# Changing a nanobody against UPF0102 protein JGI4_01803

The target was the bacterial UPF0102 protein JGI4_01803: MKENKGKLGEDIAVKFLVDKGYKILKRNYRYGHGEIDIIAMDRDVLVFVEVKMRFSDKFGAPEDSVTTAKRKQLKKIASAFLETHDVKFSECRFDFIGVMFKDRKFQINHIENAFQ

The starting nanobody, numbered sequentially along its chain: QVQLVESGGSLVQPGGSLRLSCAASGRTSSLYVMGWFRQAPGKEREFVAAISVISGSANYADSAKGRFTLSRDNTKNTVYLQMNSLKPDDTAVYYCAAVGLRSDRSPVLAFDYWGQGTQVTVSS

Predicted complex (target, then binder):
Amino acid sequence: MKENKGKLGEDIAVKFLVDKGYKILKRNYRYGHGEIDIIAMDRDVLVFVEVKMRFSDKFGAPEDSVTTAKRKQLKKIASAFLETHDVKFSECRFDFIGVMFKDRKFQINHIENAFQ
Amino acid sequence: QVQLVESGGSLVQPGGSLRLSCAASGRTSSLYVMGWFRQAPGKEREFVAAISVISGSANYADSAKGRFTLSRDNTKNTVYLQMNSLKPDDTAVYYCAAVGLRSDRSPVLAFDYWGQGTQVTVSS
């Protein structure tokens, strides 16, 4: 089985979201050549989540990796999800979860409405 | 609560291999990351590798990449650190550690559970 280096960060993010009361609907939803890491419900809000993990003191915050092109790709994938799944929601949003491992701890930065 | 017991530390020659085991017992259903740290004499305890109990996905410190492999068995309560191409610089006490659920929704998840350590010595 091929190891995905981002899956540890995703597992941490899922646990974090569940602890906050989110319901996980889908993980690693693929459309075309892209994917959305986590799709969840925050009460009646449908949330599309991008996760990035950084493991050392390398420069740059995890959230700096969400480019304009990536944002467009994620919106396309989210649209495909909505066209093919019957999910009731009041609104939707895109969140970012950065996971940084530093000083023997996973530091989680959850940015709601990270982009539009 | 949760107990972590390491085993497998020994004396090996440079270039040799060694497999460490860590068995978790107690309330293990609350664990979701297990890992290995090491501490050489006079140095700070440092991260070696961590593995998700959920997916089996592992991440490694730069010093371990390509030489060490972290895996778990099907029970998800035991993890193994396979160490190959060992060097004198790998000499340390190796500690198993684990991250469990927190009730406080904290944005910081720490390794709260630690084993007693197992000694690995690499010398000719």

Every structure and outcome here was computed, and nothing was measured in the lab.

## Variant 1

We began with p.Tyr32Ser in CDR1, plus p.Arg105Thr and p.Val108Phe in CDR3. The predicted consequence was severely impaired binding. The original residues had met the target's Lys15, Asp19 backbone and Lys105, respectively. The variant could not be placed reliably, so its contacts were unknown, and the starting design remained the baseline.

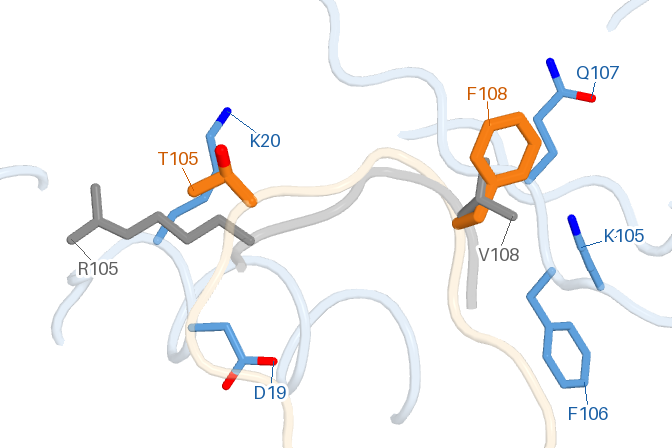
Changes p.Val108Phe and p.Arg105Thr near target Asp19 and Lys105, with old side chains gray, new ones orange and target residues blue. Here and below, any dashes link polar atoms that lie close in one sampled model; the text follows the consensus of the predictions, so the two can differ.

## Variant 2

For p.Ser52Leu and p.Ser57Ile in CDR2, with p.Ser106Ile in CDR3, computed binding was far weaker. Binder Ser52 had hydrogen-bonded to target Asp11, which leucine's side chain cannot do, and Ser57 had rested against target Lys7. No dependable structure emerged, but greasy bulk may have suited these charged neighbours poorly.

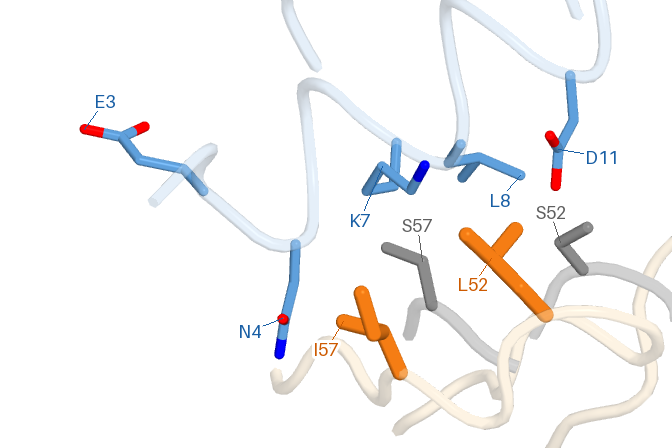
Changes p.Ser57Ile and p.Ser52Leu near target Lys7, Leu8 and Asp11.

## Variant 3

Introducing p.Ile51Glu, p.Ile54Thr and p.Asp104Ile left predicted binding about the same. The binder's new Ile104 reached target Lys15, Phe16 and Asp19, while Thr54 gave up the contact with target Asp11. Elsewhere, binder Val33 and Leu109 lost hydrophobic contacts as others formed. Gains and losses perhaps cancelled, and the baseline stood.

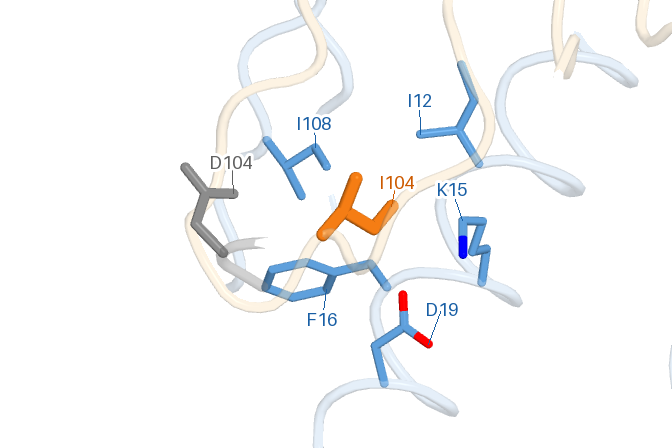
Change p.Asp104Ile near target Lys15, Phe16 and Asp19, with the old binder overlaid on the new pose.

## Variant 4

With p.Val33Met, p.Asp104Lys and p.Val108Trp, the modelled association seemed to deteriorate sharply. Binder Val33 had sat against target Leu8 and Phe106, and Val108 against target Lys105. Methionine or tryptophan may have crowded those spots, although the binder's position was too uncertain to tell.

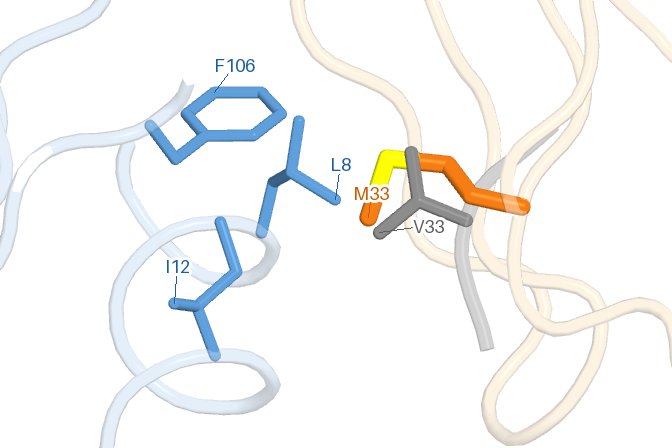
Change p.Val33Met near target Leu8, Ile12 and Phe106.

## Variant 5

Next came p.Tyr32Trp, p.Ser57Gly and p.Asp104Gly, and predicted binding was impaired. Binder Trp32 kept target Lys15 and added Ile12, while Gly57 traded packing on target Lys7 for a backbone hydrogen bond with Gly6. Binder Val33 lost target Phe106. The mostly added contacts did not explain the decline.

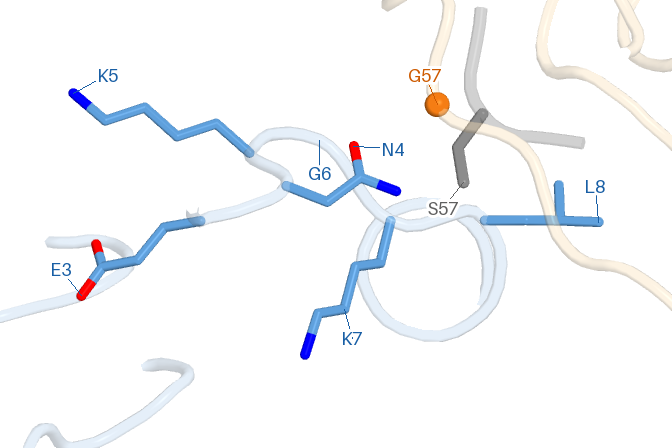
Change p.Ser57Gly near target Gly6 and Lys7.

## Variant 6

The calculation for p.Ile54Arg, p.Ser57Pro and p.Val108Arg gave much weaker binding. These positions had touched target Asp11, Lys7 and Lys105, respectively, and now no trustworthy arrangement appeared. Proline could have strained CDR2, or the binder's Arg108 could have repelled target Lys105.

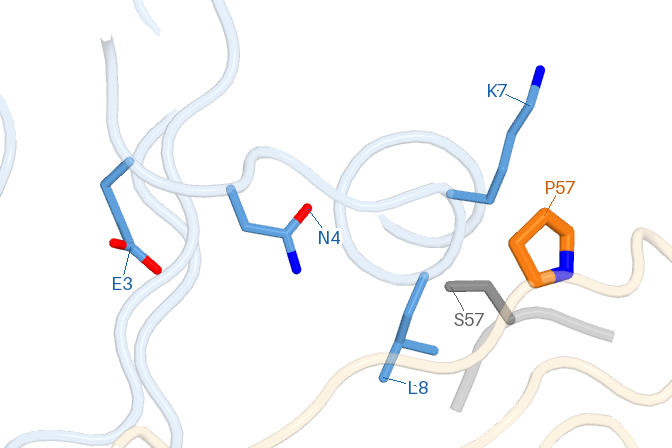
Change p.Ser57Pro near target Asn4, Lys7 and Leu8.

## Variant 7

Introducing p.Tyr32Gln, p.Ser52Thr and p.Asn59Arg lowered predicted binding. The changes removed the ring beside target Lys15, added a branch beside Asp11, and put a long, charged side chain where binder Asn59 had met target Leu8 and Phe55. With the complex poorly defined, none could be singled out.

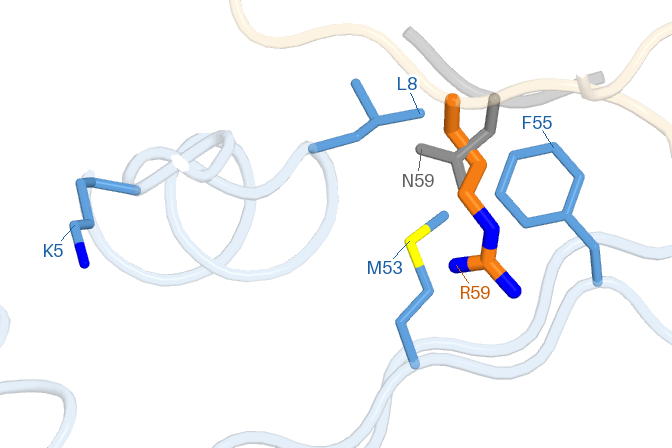
Change p.Asn59Arg near target Leu8, Met53 and Phe55.

## Variant 8

With p.Ala50Pro, p.Ser57Thr and p.Leu109Ala, the predicted association worsened. Binder Pro50 gained packing against target Leu8 while Val33 lost it, and Thr57 reached target Asn4. In CDR3, Ala109 kept the backbone hydrogen bond to target Phe106 but no longer reached Ile108, suggesting that leucine's larger hydrophobic side chain had been useful.

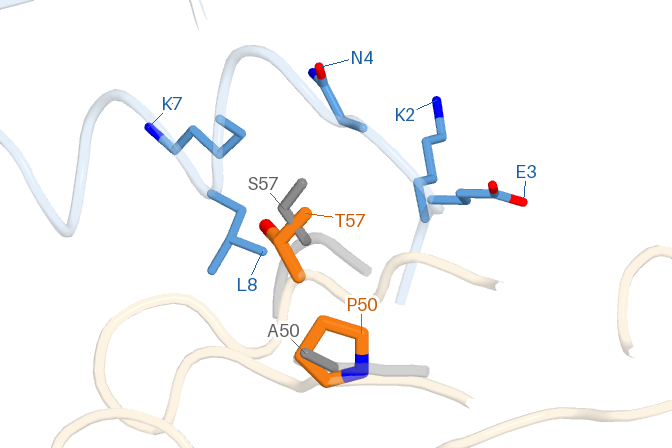
Changes p.Ser57Thr and p.Ala50Pro near target Asn4, Lys7 and Leu8.

## Variant 9

The binder then received p.Val33Ile, p.Ser103Gly and p.Ala110Pro. What followed was a large predicted enhancement of binding, and this became the baseline. Binder Ile33 kept target Leu8 and Phe106 and added Ile12, so one extra carbon plausibly filled that hydrophobic patch better. Binder Leu109 also reached target Ile12, and the hydrogen bond to target Asp11 passed from Ser52 to Ser57. Gly103 and Pro110 made little contact but may have helped shape CDR3, so the credit stayed shared.

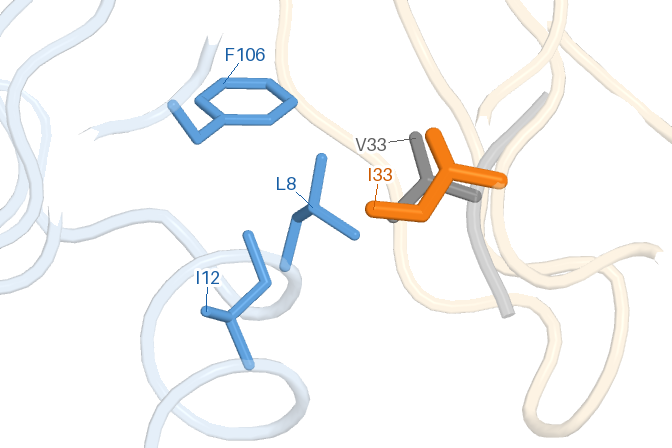
Change p.Val33Ile near target Leu8, Ile12 and Phe106.

## Variant 10

For p.Ser57Ala and p.Arg105Gly, computed binding was tighter, and both changes joined the baseline. Binder Ala57 packed against target Gly6 and Asp11, giving up serine's hydrogen bond, and Gly105 lost arginine's bond to the backbone of target Asp19. Meanwhile, binder Arg102 formed a backbone hydrogen bond to target Lys15. Smaller residues perhaps let the loops settle more comfortably.

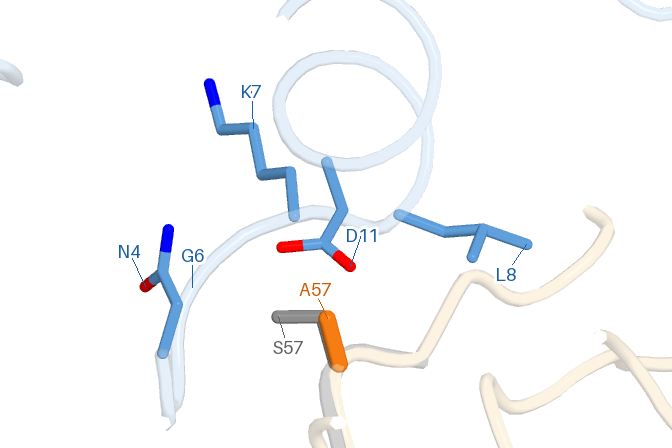
Change p.Ser57Ala near target Gly6, Lys7 and Asp11.

## Variant 11

Introducing p.Ser52Leu, p.Gly103Pro and p.Phe111Ala lowered predicted binding drastically. Binder Phe111 had lain against target Phe101, Arg104 and Phe106, whereas the other positions only grazed the target. No reliable complex emerged. Losing an aromatic ring among aromatic partners was a plausible cause, though not an isolated one.

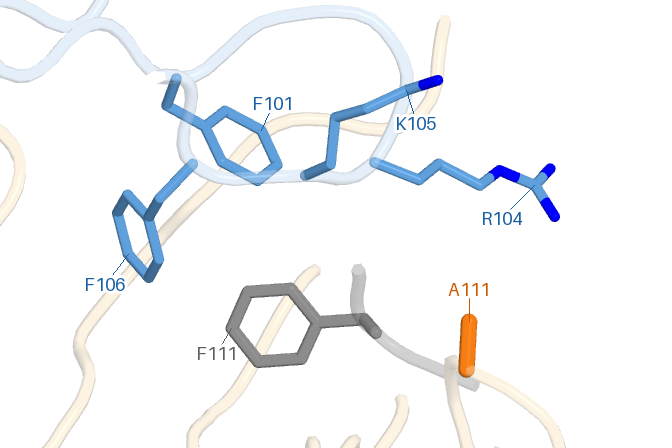
Change p.Phe111Ala near target Phe101, Arg104 and Phe106, with the variant overlaid on the earlier design's pose.

## Variant 12

With p.Ser52Trp and p.Ala58Gln, the modelled association seemed to deteriorate greatly. Where serine had only brushed the target, Trp52 spread across target Leu8, Asp11, Ile12 and Lys15. Binder Gln58 stayed peripheral, and Asn59 lost target Met53. More contact did not mean a better prediction, perhaps because position 52 needed something small.

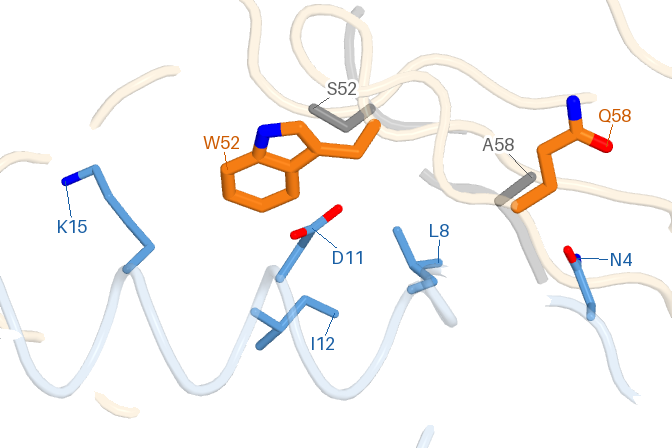
Changes p.Ser52Trp and p.Ala58Gln near target Leu8, Asp11, Ile12 and Lys15.

## Variant 13

After p.Ala58Asn, p.Leu109Glu and p.Phe111Val, predicted binding was heavily impaired. Binder Leu109 and Phe111 had together covered target Ile12, Phe101 and Phe106. The variant's placement was uncertain, but a carboxylate and a shortened side chain would probably have served that hydrophobic surface badly.

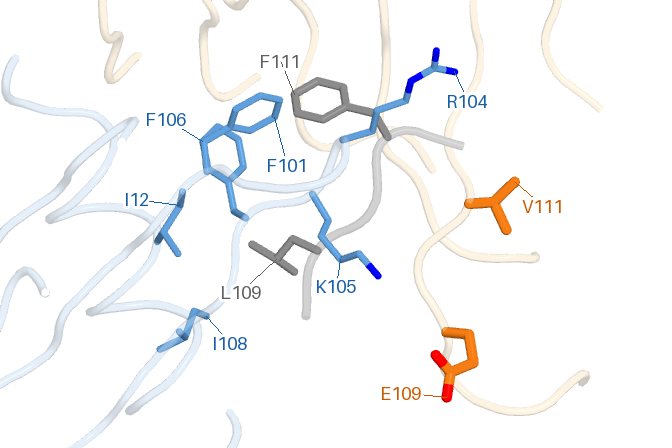
Changes p.Leu109Glu and p.Phe111Val near target Ile12, Phe101 and Phe106, with the variant overlaid on the earlier design's pose.

## Variant 14

Computed binding for p.Tyr32Gly, p.Gly103Pro and p.Pro110Leu was far weaker. Binder Gly32 lost target Lys15, Pro103 remained marginal, and Leu110 gained packing against target Lys105. The missing ring may have mattered, as may the altered backbone preferences in CDR3.

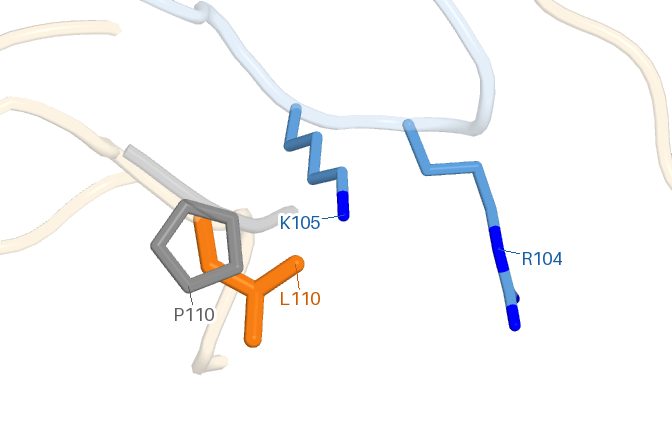
Change p.Pro110Leu near target Arg104 and Lys105.

## Variant 15

Introducing p.Tyr32Asn and p.Gly103Ala greatly lowered predicted binding. Binder Asn32 only skimmed target Lys15, where tyrosine had packed, while Ala103 made the same faint contacts as glycine. A ring probably suited the lysine's hydrocarbon stem better, though CDR3 may also have needed glycine's flexibility.

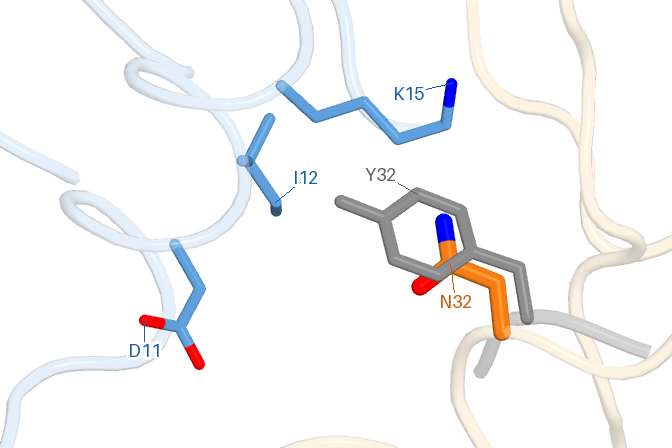
Change p.Tyr32Asn near target Asp11, Ile12 and Lys15.

## Variant 16

With p.Tyr32Phe, p.Gly100Ile and p.Leu101Asp, the predicted association improved, and all three were carried forward. Binder Phe32 packed against target Asp11 and Ile12 as well as Lys15. Binder Asp101 added a salt bridge to that lysine, despite the like charge of target Asp19 nearby. Binder Ser52 regained its hydrogen bond to target Asp11, while Ile100 made no lasting contact. Broader packing and charge pairing may both have helped.

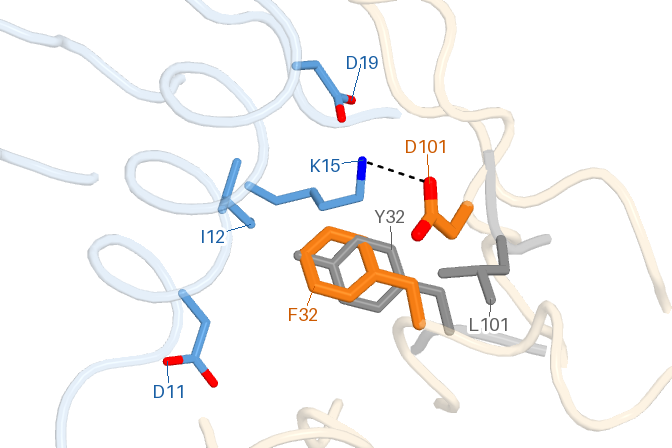
Changes p.Tyr32Phe and p.Leu101Asp near target Asp11, Ile12, Lys15 and Asp19.

## Variant 17

The binder was then changed by p.Leu31Ile, p.Ser55Thr and p.Val99Ile, with essentially no net effect on predicted binding. Binder Thr55 preserved the hydrogen bond to target Asp11 and added packing, Ile99 kept target Phe106, and position 31 stayed out of contact. Similar chemistry apparently did similar work, and the baseline stayed.

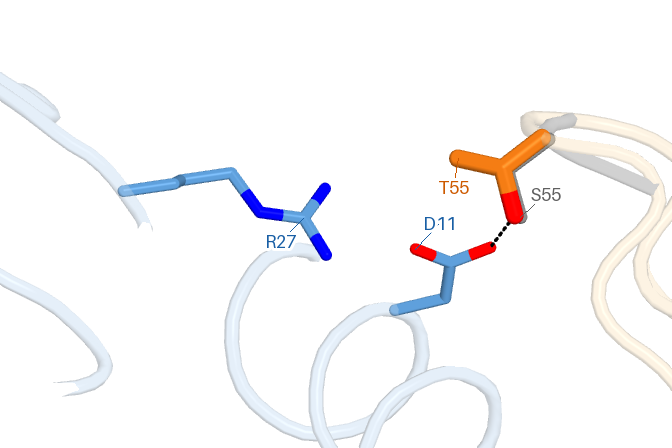
Change p.Ser55Thr near target Asp11 and Arg27.

## Variant 18

For p.Ile54Val, again with p.Ser55Thr and p.Val99Ile, computed binding was about unaltered. Binder Val54 only brushed target Asp11, as isoleucine had, and the other changes behaved as before. These positions appeared to tolerate conservative replacements, and none was kept.

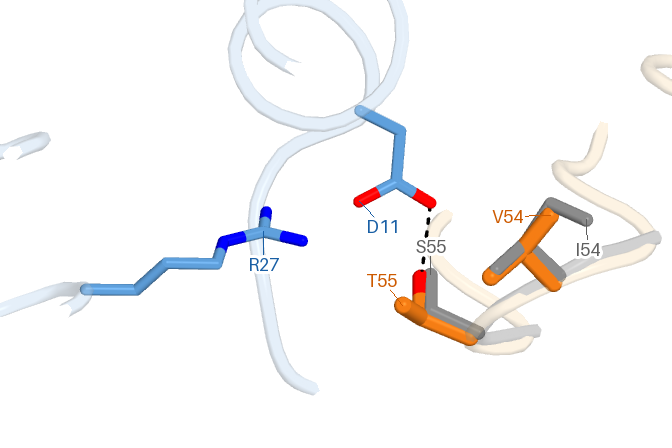
Changes p.Ser55Thr and p.Ile54Val near target Asp11 and Arg27.

## Variant 19

Introducing p.Ser52Arg, p.Ala57Met and p.Asp101Ser lowered predicted binding. Binder Arg52 touched target Asp11 but lost the hydrogen bond and formed no salt bridge. Met57 lost target Gly6, and Ser101 offered target Lys15 a hydrogen bond in place of a charge pair. Binder Phe32 and Leu109 also shed contacts, suggesting a looser fit along the target's helix.

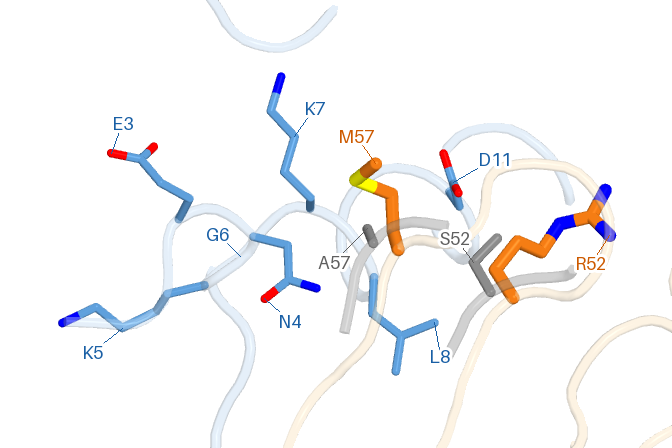
Changes p.Ala57Met and p.Ser52Arg near target Gly6, Lys7 and Asp11.

## What the predictions favored

The best design was variant 16, which included the changes from variants 9 and 10. Its interface was modelled with confidence, and its predicted binding was far better than at the start.

Its sequence was: QVQLVESGGSLVQPGGSLRLSCAASGRTSSLFIMGWFRQAPGKEREFVAAISVISGAANYADSAKGRFTLSRDNTKNTVYLQMNSLKPDDTAVYYCAAVIDRGDGSPVLPFDYWGQGTQVTVSS

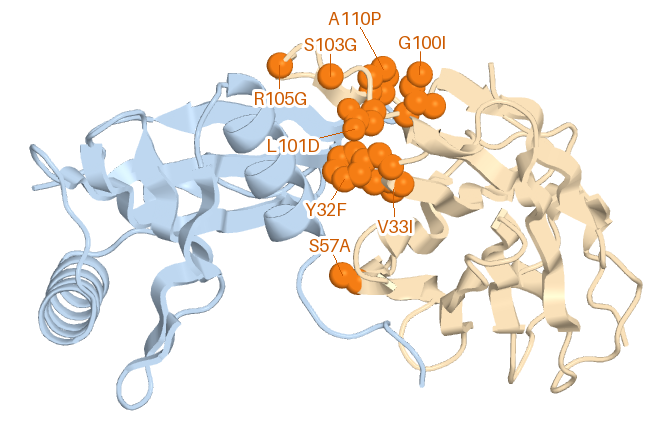
The whole final complex, with the target pale blue, the binder pale orange and side chains that differ from the start as orange spheres.

Because changes came in groups, each preference was an inference. The predictions favored hydrophobic cover for target Leu8, Ile12, Phe101, Phe106 and Ile108, supplied by binder Ile33, Leu109 and Phe111, with valine or isoleucine at 99. Backbone hydrogen bonds from binder positions 107, 109 and 111 held CDR3 along target residues 104 to 108. Framework Phe37 and Phe47 also met target Phe101, but were never varied.

On the target's helix, the predictions favored small hydroxyl side chains for Asp11, namely serine at binder position 52 and serine or threonine at 55. For target Lys15, they favored phenylalanine at binder position 32 and aspartate at 101. Binder alanine at 57, glycine at 103 and 105, and proline at 110 accompanied the gains.

What they disfavored in the binder was anything larger than serine at 52, bulky residues in place of Val108, loss of the ring at 32 or 111, and a shortened or charged residue at 109.